Substitutions in a nanobody against a stress-response A/B barrel protein

The target is a stress-response A/B barrel domain-containing protein from Pseudomonadota.

Target sequence: MIRHVVLIRFRSDMSEAQISAIFNELHELEGRLPGLRAITSGRSKSPEKMERGYMHGFVADFDDWDALQAYQDDLQHQNVGAKLVASAESGKEGILCFDIEVIDRAD

Starting nanobody, numbered sequentially along the chain: QVQLVESGGGLVRTGGSLRLSCAASGSTGIMMFAKWYRQAPGLQREWIATIFGDGDVFYASSVEGRFTGSRENEETVYLYLNNLEPEDTAVYYCEVLHEYDEDSYWGQGTQVTVSS

Computed backbone of the complex, before any changes:
């Protein structure tokens, strides 16, 4: 399984309602893209307070790398990506992407 | 070379309406967004709306319900200013980002003056 982690520093003039609207568009991909398992999104409520301004984010889980590629090529996803860039502080510099292959630690 | 032109400003009475336009010429690629700002004398520039490539629009709370943004096509967006008040007097600017551009483009601004 591939876990796609995205953290965003939104501009201070963005409202929580506007941020939520962008994440709702992202959630519309669930059930449409083959191999996309789930998307979860939200605002940090971490008691450790180590967000470094990246107060919002989402996690998308994929069956494999081919599923992630299909997501990256999807036009609806690309439109959401443009909204994130437009709404992030410093554009792309306010967006952190982190992709991992999930390791099973059942032992 | 991309050139960005705002137009449609002018003098209008309180309660009046104007349509501003922002047109890009010489552009290639998809317009990722167009942002409208305004700046009154002695104040900082204020973000007022963002029009996205799919035509969706986010508004600042100060103008929501009175101003409407729309996308005409890949090169042109509008901002409809309704129920104008003297506090809306400002120079209105458009900022546009196209796909694959590292920097946005700005126009020279269009003056809106609202009289009592």
């Amino acid at each position: 399984m591939i876990r796609h982690v995205v953290l965003i520093r939104f501009r201070s003039d963005m409202s929580e309602a506007q941020i939520s609207a962008i994440f709702n568009e992202l959630h519309e991909l669930e059930g449409r893209l083959p191999g996309l398992r789930a998307i979860t999104s939200g605002r940090s409520k971490s008691p450790e307070k180590m967000e470094r301004g990246y107060m919002h984010g989402f996690v998308a889980d994929f069956d494999d790398w081919d599923a992630l590629q299909a997501y990256q090529d999807d036009l609806q996803h690309q439109n959401v990506g443009a909204k994130l860039v437009a709404s992030a502080e410093s554009g792309k510099e306010g967006i952190l992407c982190f992709d991992i292959e999930v390791i099973d630690r059942a032992d | 070379q991309v050139q960005l032109v705002e137009s449609g400003g002018g003098l209008v009475r309180t309660g009046g309406s104007l349509r501003l336009s922002c047109a890009a010429s010489g552009s290639t690629g998809i317009m990722m967004f167009a942002k409208w700002y305004r700046q009154a004398p002695g104040l900082q520039r204020e973000w007022i709306a963002t029009i996205f490539g799919d035509g969706d629009v986010f508004y600042a709370s100060s103008v929501e319900g009175r101003f409407t943004g729309s996308r005409e096509n890949e090169e042109t967006v509008y901002l409809y200013l309704n129920n104008l008040e003297p506090e809306d007097t400002a120079v209105y600017y458009c900022e546009v980002l196209h796909e694959y551009d590292e920097d946005s483009y700005w126009g020279q601004g269009t003056q809106v003056t609202v009289s009592s």

All structures and binding effects described here are computed predictions, not measurements.

The first step introduces D56E/F58V/Y59L into CDR2 of the starting nanobody, which serves as the template. Modelled in complex with the target, the variant is seemingly a far weaker binder. In the template, D56 forms a salt bridge with target K83, F58 lies against target M14, Q18, A21 and I22, and the backbone of Y59 hydrogen-bonds to Q18. The variant has no reliable placement on the target. Valine may be too small to replace the ring, but the three effects cannot be separated.

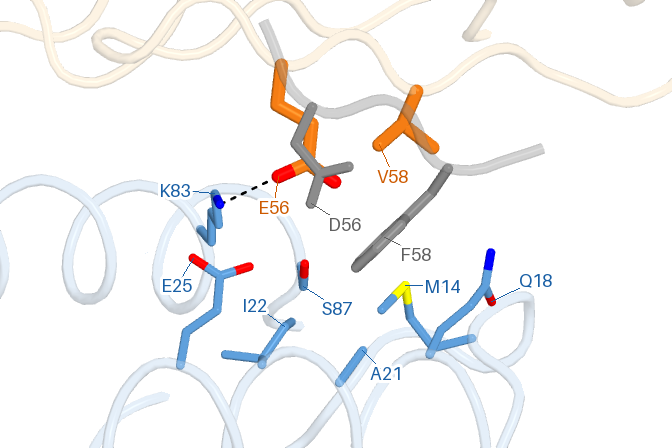
D56E and F58V near target M14, Q18, I22 and K83, with old side chains in gray, new ones in orange and target residues in blue. These views use one predicted model apiece and draw its polar contacts as dashes; only those that persist from model to model count as bonds in the text.

Under F33L/D56L/F58I, interaction with the target is predicted to be strongly disfavoured, and again no dependable complex emerges. The template's F33, in CDR1, rests on target A86. The variant trades this ring and that of F58 for smaller aliphatic groups, and leucine at 56 cannot pair with target K83. Any of these losses could contribute.

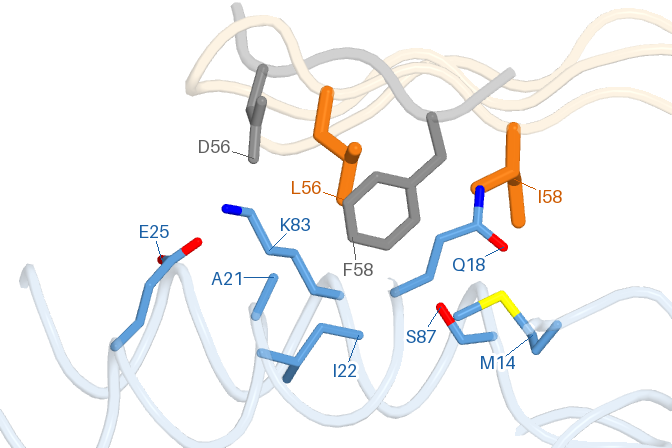
F58I and D56L with target M14, Q18, I22, E25 and K83.

For D103E, in CDR3, the predicted affinity is an improvement over the template. The substitution keeps the charge and adds a methylene group. Neither residue touches the target consistently, so the contacts do not explain the gain. This variant becomes the template.

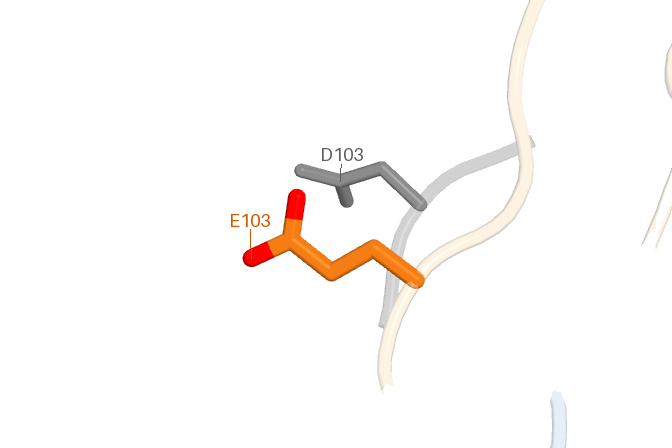
D103E, with no target residue close enough to be drawn.

Once F58Y is made, the binder is expected to grip the target far more loosely than the template does. F58 now packs against target M14, Q18 and I22, whereas the tyrosine variant cannot be placed with confidence. The only difference is a hydroxyl group, which suggests that this largely nonpolar patch has no room or no suitable partner for it.

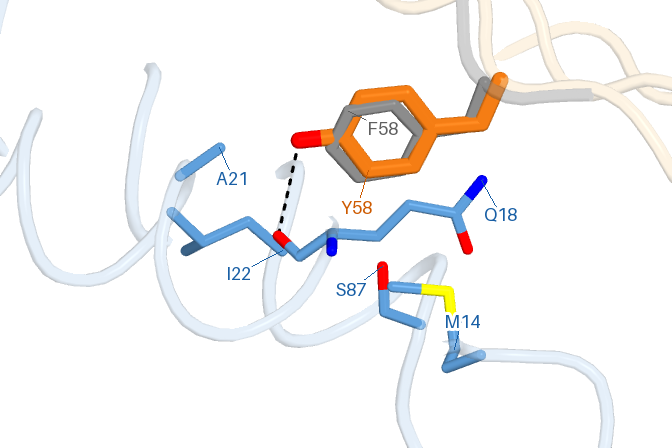
F58Y beside target M14, Q18, A21 and I22.

The M32V/F33L/F58L variant appears in the model to be a much weaker binder, with no well-defined position on the target. In the template, M32 contacts target A82 and F33 covers target V85 and A86. All three replacements are hydrophobic but smaller, so nonpolar character alone seems insufficient, although no single substitution can be blamed.

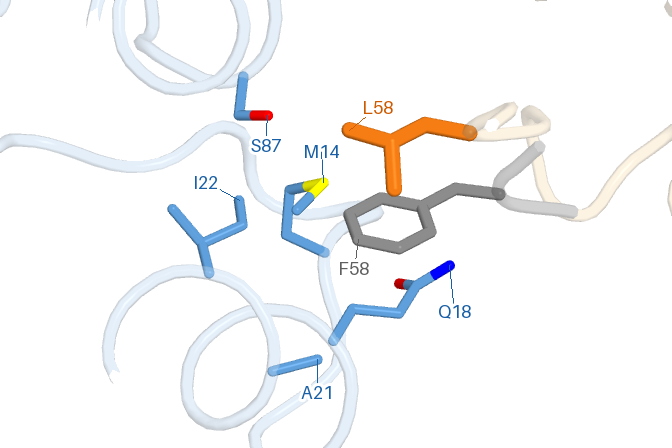
F58L beside target M14, Q18, A21 and I22.

With F58G, the computed interaction is heavily disfavoured and the binding mode becomes uncertain. Glycine removes the whole side chain that meets target M14, Q18 and I22, and it also loosens the backbone. Together with F58Y, this points to a site that needs filling, and filling closely.

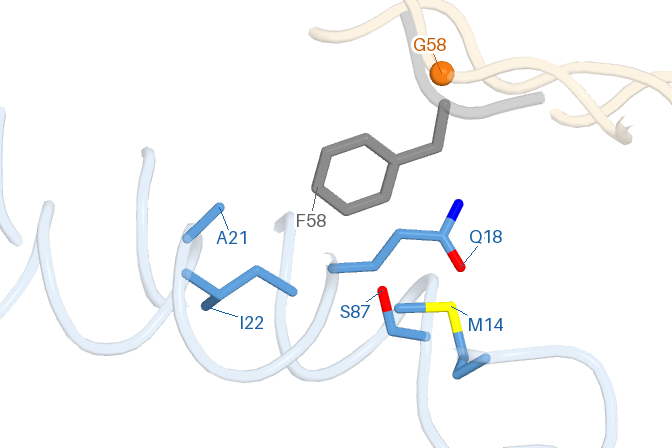
F58G beside target M14, Q18, A21 and I22.

The next step, K35F/F52W/F58H, brings a steep decline in predicted affinity. In the template, K35 of CDR1 touches target A86 and hydrogen-bonds to its backbone, while F52 of CDR2 lies on target K83 and A86. The variant docks differently. Its F35 meets K83, its W52 spreads over R11, D13, M14, A86 and S87, and both W52 and H58 hydrogen-bond to the A86 backbone. These new contacts belong to another arrangement and evidently do not compensate for the one lost.

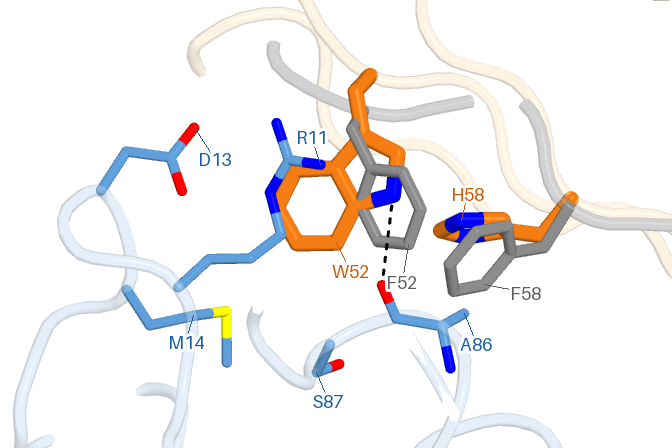
F52W and F58H with target R11, D13, M14, A86 and S87, the earlier binder laid onto the new pose.

After M32W/D54N/F58Y, the binder is predicted to hold the target far less tightly, and its placement is unresolved. The template's D54, in CDR2, forms a salt bridge with target K83 and a hydrogen bond with target N79, while lying near the like-charged E25. Asparagine gives up the charge, and tryptophan adds bulk where M32 meets target A82. Since F58Y alone has a similar effect, the step says little about either.

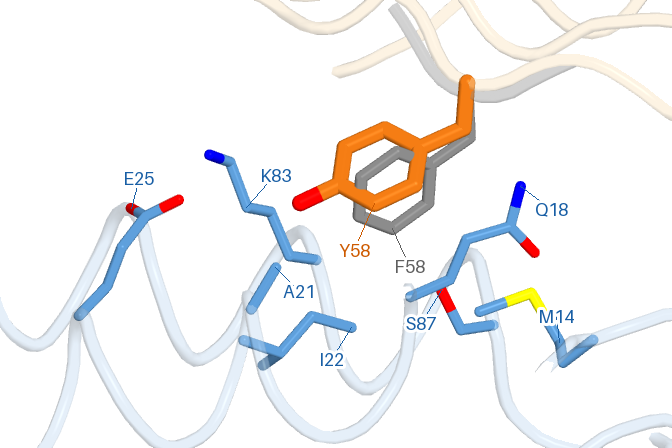
F58Y with target M14, Q18, I22 and K83, the variant laid onto the earlier design's pose.

Modelled with the target, the K35I variant is seemingly a far weaker binder. Isoleucine removes a positive charge near target R11, which might be thought helpful, and it still touches target A86. It cannot, however, reproduce the lysine's hydrogen bond to the A86 backbone. That loss may be part of the cost, as may the change from a flexible chain to a branched one.

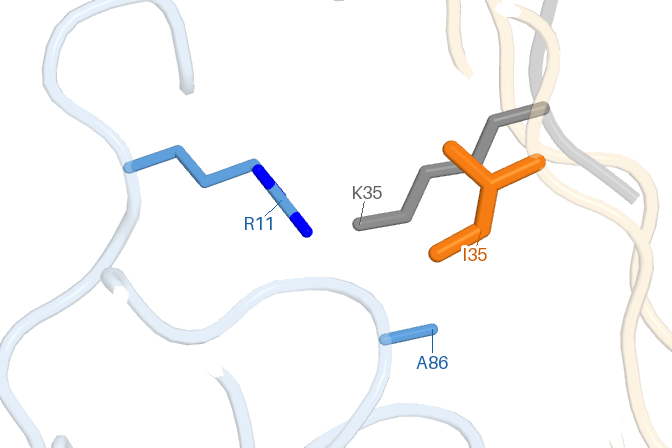
K35I with target R11 and A86.

Under L97F, in CDR3, interaction with the target is predicted to be favoured. Neither leucine nor phenylalanine makes a persistent target contact, but a salt bridge appears between binder E102 and target K92. The larger ring may act indirectly, settling the loop so that E102 reaches its partner. L97F joins D103E in the template.

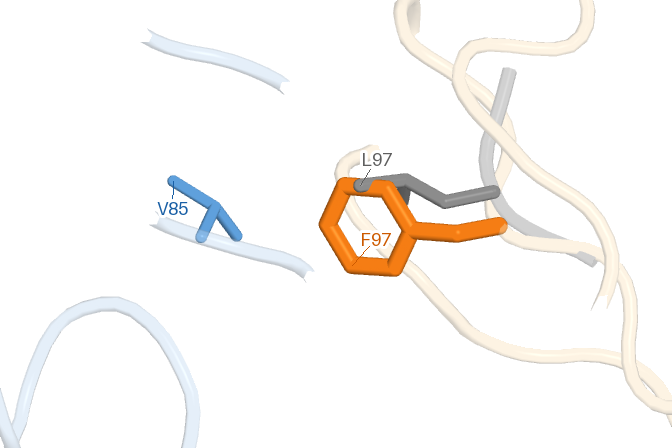
L97F with target V85.

For M32R/F33Y/E102D, the computed affinity is a decline from the template. R32 hydrogen-bonds to the backbone of target Q78 in place of the methionine's packing on A82. Y33 keeps target A86 but loses V85, while D102 preserves the salt bridge with target K92. The reduced nonpolar contact of CDR1 with the target helix is a plausible cause.

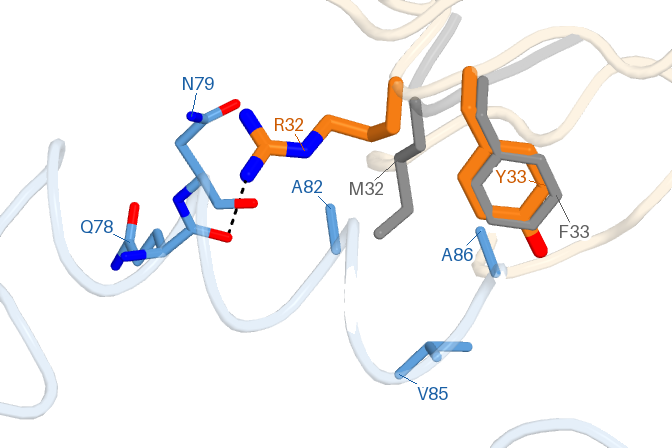
F33Y and M32R with target Q78, A82, V85 and A86.

Once Y59L is made, the binder is expected to grip the target about as tightly as before. Position 59 bonds to target Q18 through its main chain, which leucine supplies just as tyrosine does. This tolerance suggests that the predicted loss in the first step comes from D56E, F58V or both. The template keeps Y59.

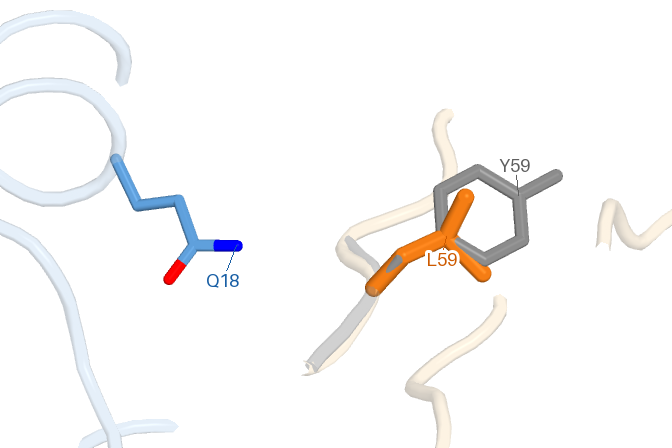
Y59L with target Q18.

The F33V variant emerges from modelling as a much weaker binder. Phenylalanine spans target V85 and A86, whereas valine reaches only A86. A broad ring seems necessary to cover this hydrophobic stretch of helix, a reading consistent with the earlier variants carrying F33L, although those have other substitutions too.

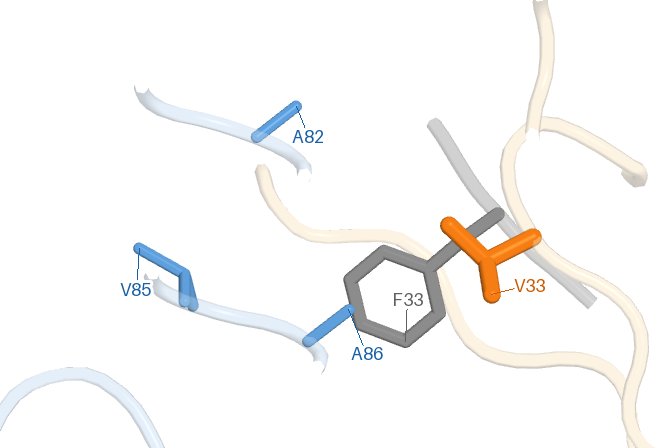
F33V with target A82, V85 and A86.

With K35W, the interaction is predicted to be strongly disfavoured. Tryptophan, like lysine, packs on target A86 and hydrogen-bonds to its backbone, and binder F33 even gains a contact with target A82. The contacts therefore do not account for the loss, and the hydrogen bond alone is not enough. As neither isoleucine nor tryptophan serves, the position may need the slender shape or the charge of lysine, despite the nearby target R11.

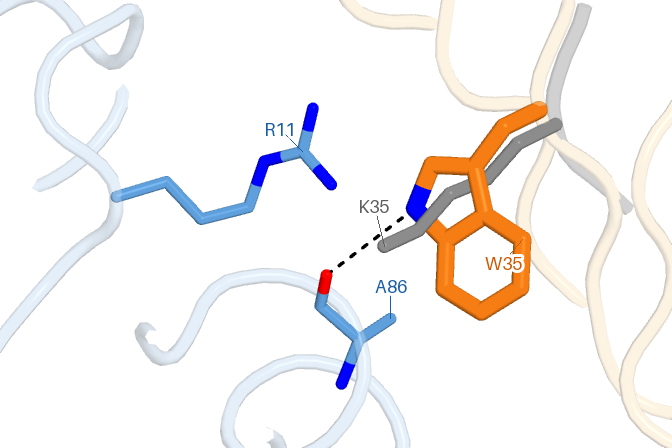
K35W with target R11 and A86.

The step G29V/H98N/E99K gives an improvement in predicted affinity. Position 29 lies in CDR1, and 98 and 99 in CDR3; none makes lasting contact with the target before or after. Valine restricts the backbone more than glycine, and E99K reverses a charge, so loop shape or overall electrostatics may be involved. The contacts offer no explanation, and credit cannot be divided. All three substitutions enter the template.

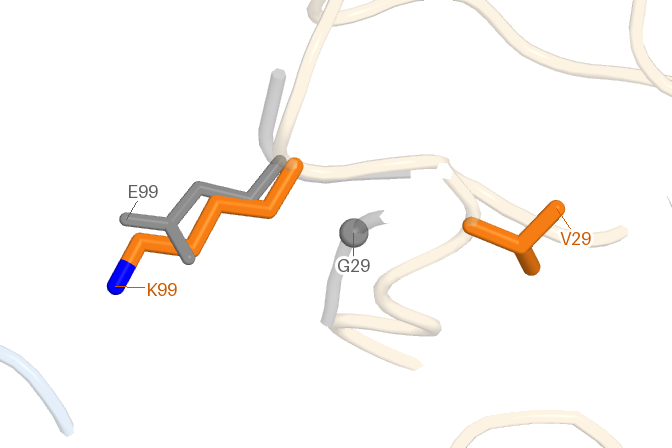
E99K and G29V, with no target residue near enough to be drawn.

With F58W in place, the binder is predicted to grip the target far more loosely. The indole keeps target I22 but leaves M14 and Q18 for K83 and S87. Binder F52, D56 and F97 gain packing on target A82, K83 and V85 respectively, while framework W47 loses target D13 and Y59 loses its backbone bond to Q18. The larger ring seems to shift the interface. Every variant tried at 58 is consistent with a site closely matched to phenylalanine.

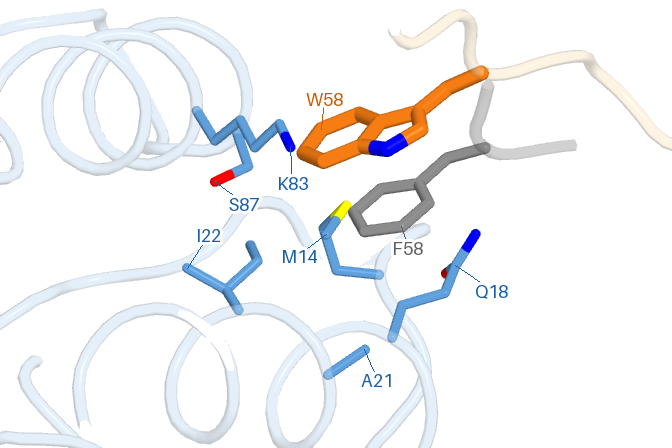
F58W with target M14, Q18, I22, K83 and S87.

The E102D variant, modelled in the complex, is seemingly no different as a binder. The shorter aspartate still forms the salt bridge with target K92, so either acid appears adequate. This also suggests that the earlier decline with M32R/F33Y/E102D arises in CDR1. The template retains E102.

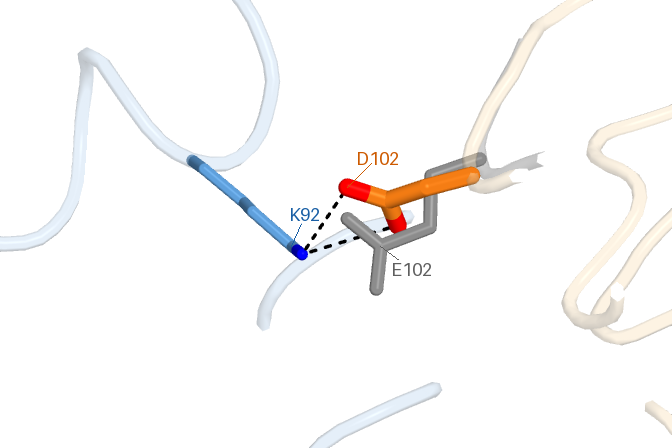
E102D with target K92.

The best design overall carries G29V/L97F/H98N/E99K/D103E. It is predicted to bind far better than the starting nanobody, with a confidently modelled interface.

Final sequence: QVQLVESGGGLVRTGGSLRLSCAASGSTVIMMFAKWYRQAPGLQREWIATIFGDGDVFYASSVEGRFTGSRENEETVYLYLNNLEPEDTAVYYCEVFNKYDEESYWGQGTQVTVSS

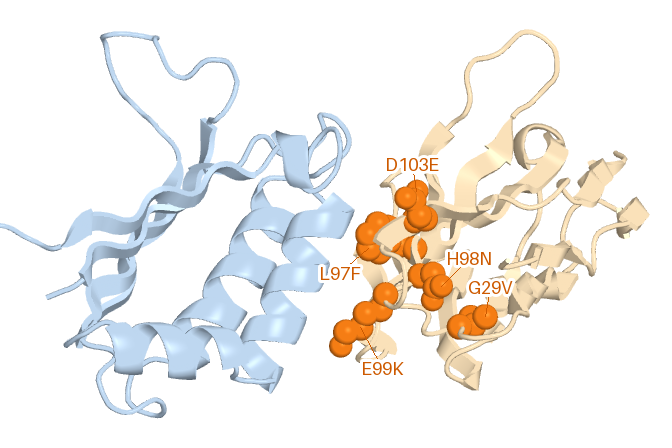
The final complex, with the target in pale blue, the binder in pale orange and the side chains that differ from the start as orange spheres.

For this target, the predictions favour close-fitting nonpolar groups on its helical surface. The clearest needs on the binder are phenylalanine at 58, against target M14, Q18 and I22; phenylalanine at 33, across target V85 and A86; and lysine at 35, bonded to the A86 backbone. Binder M32 on A82, F52 on K83 and A86, W47 on D13, and the acids D54 and D56 paired with K83 support this core, though none is tested alone. Position 102 can offer either acid to target K92, and 59, which binds through its backbone, accepts leucine as well as tyrosine.

The predictions argue against shrinking, enlarging or hydroxylating the binder's ring at 58, shrinking the ring at 33, or replacing K35 with a hydrophobic residue to escape target R11. They favour preserving this core and varying the loop positions around it, since all the retained substitutions lie in CDR1 or CDR3 at residues with no steady target contact.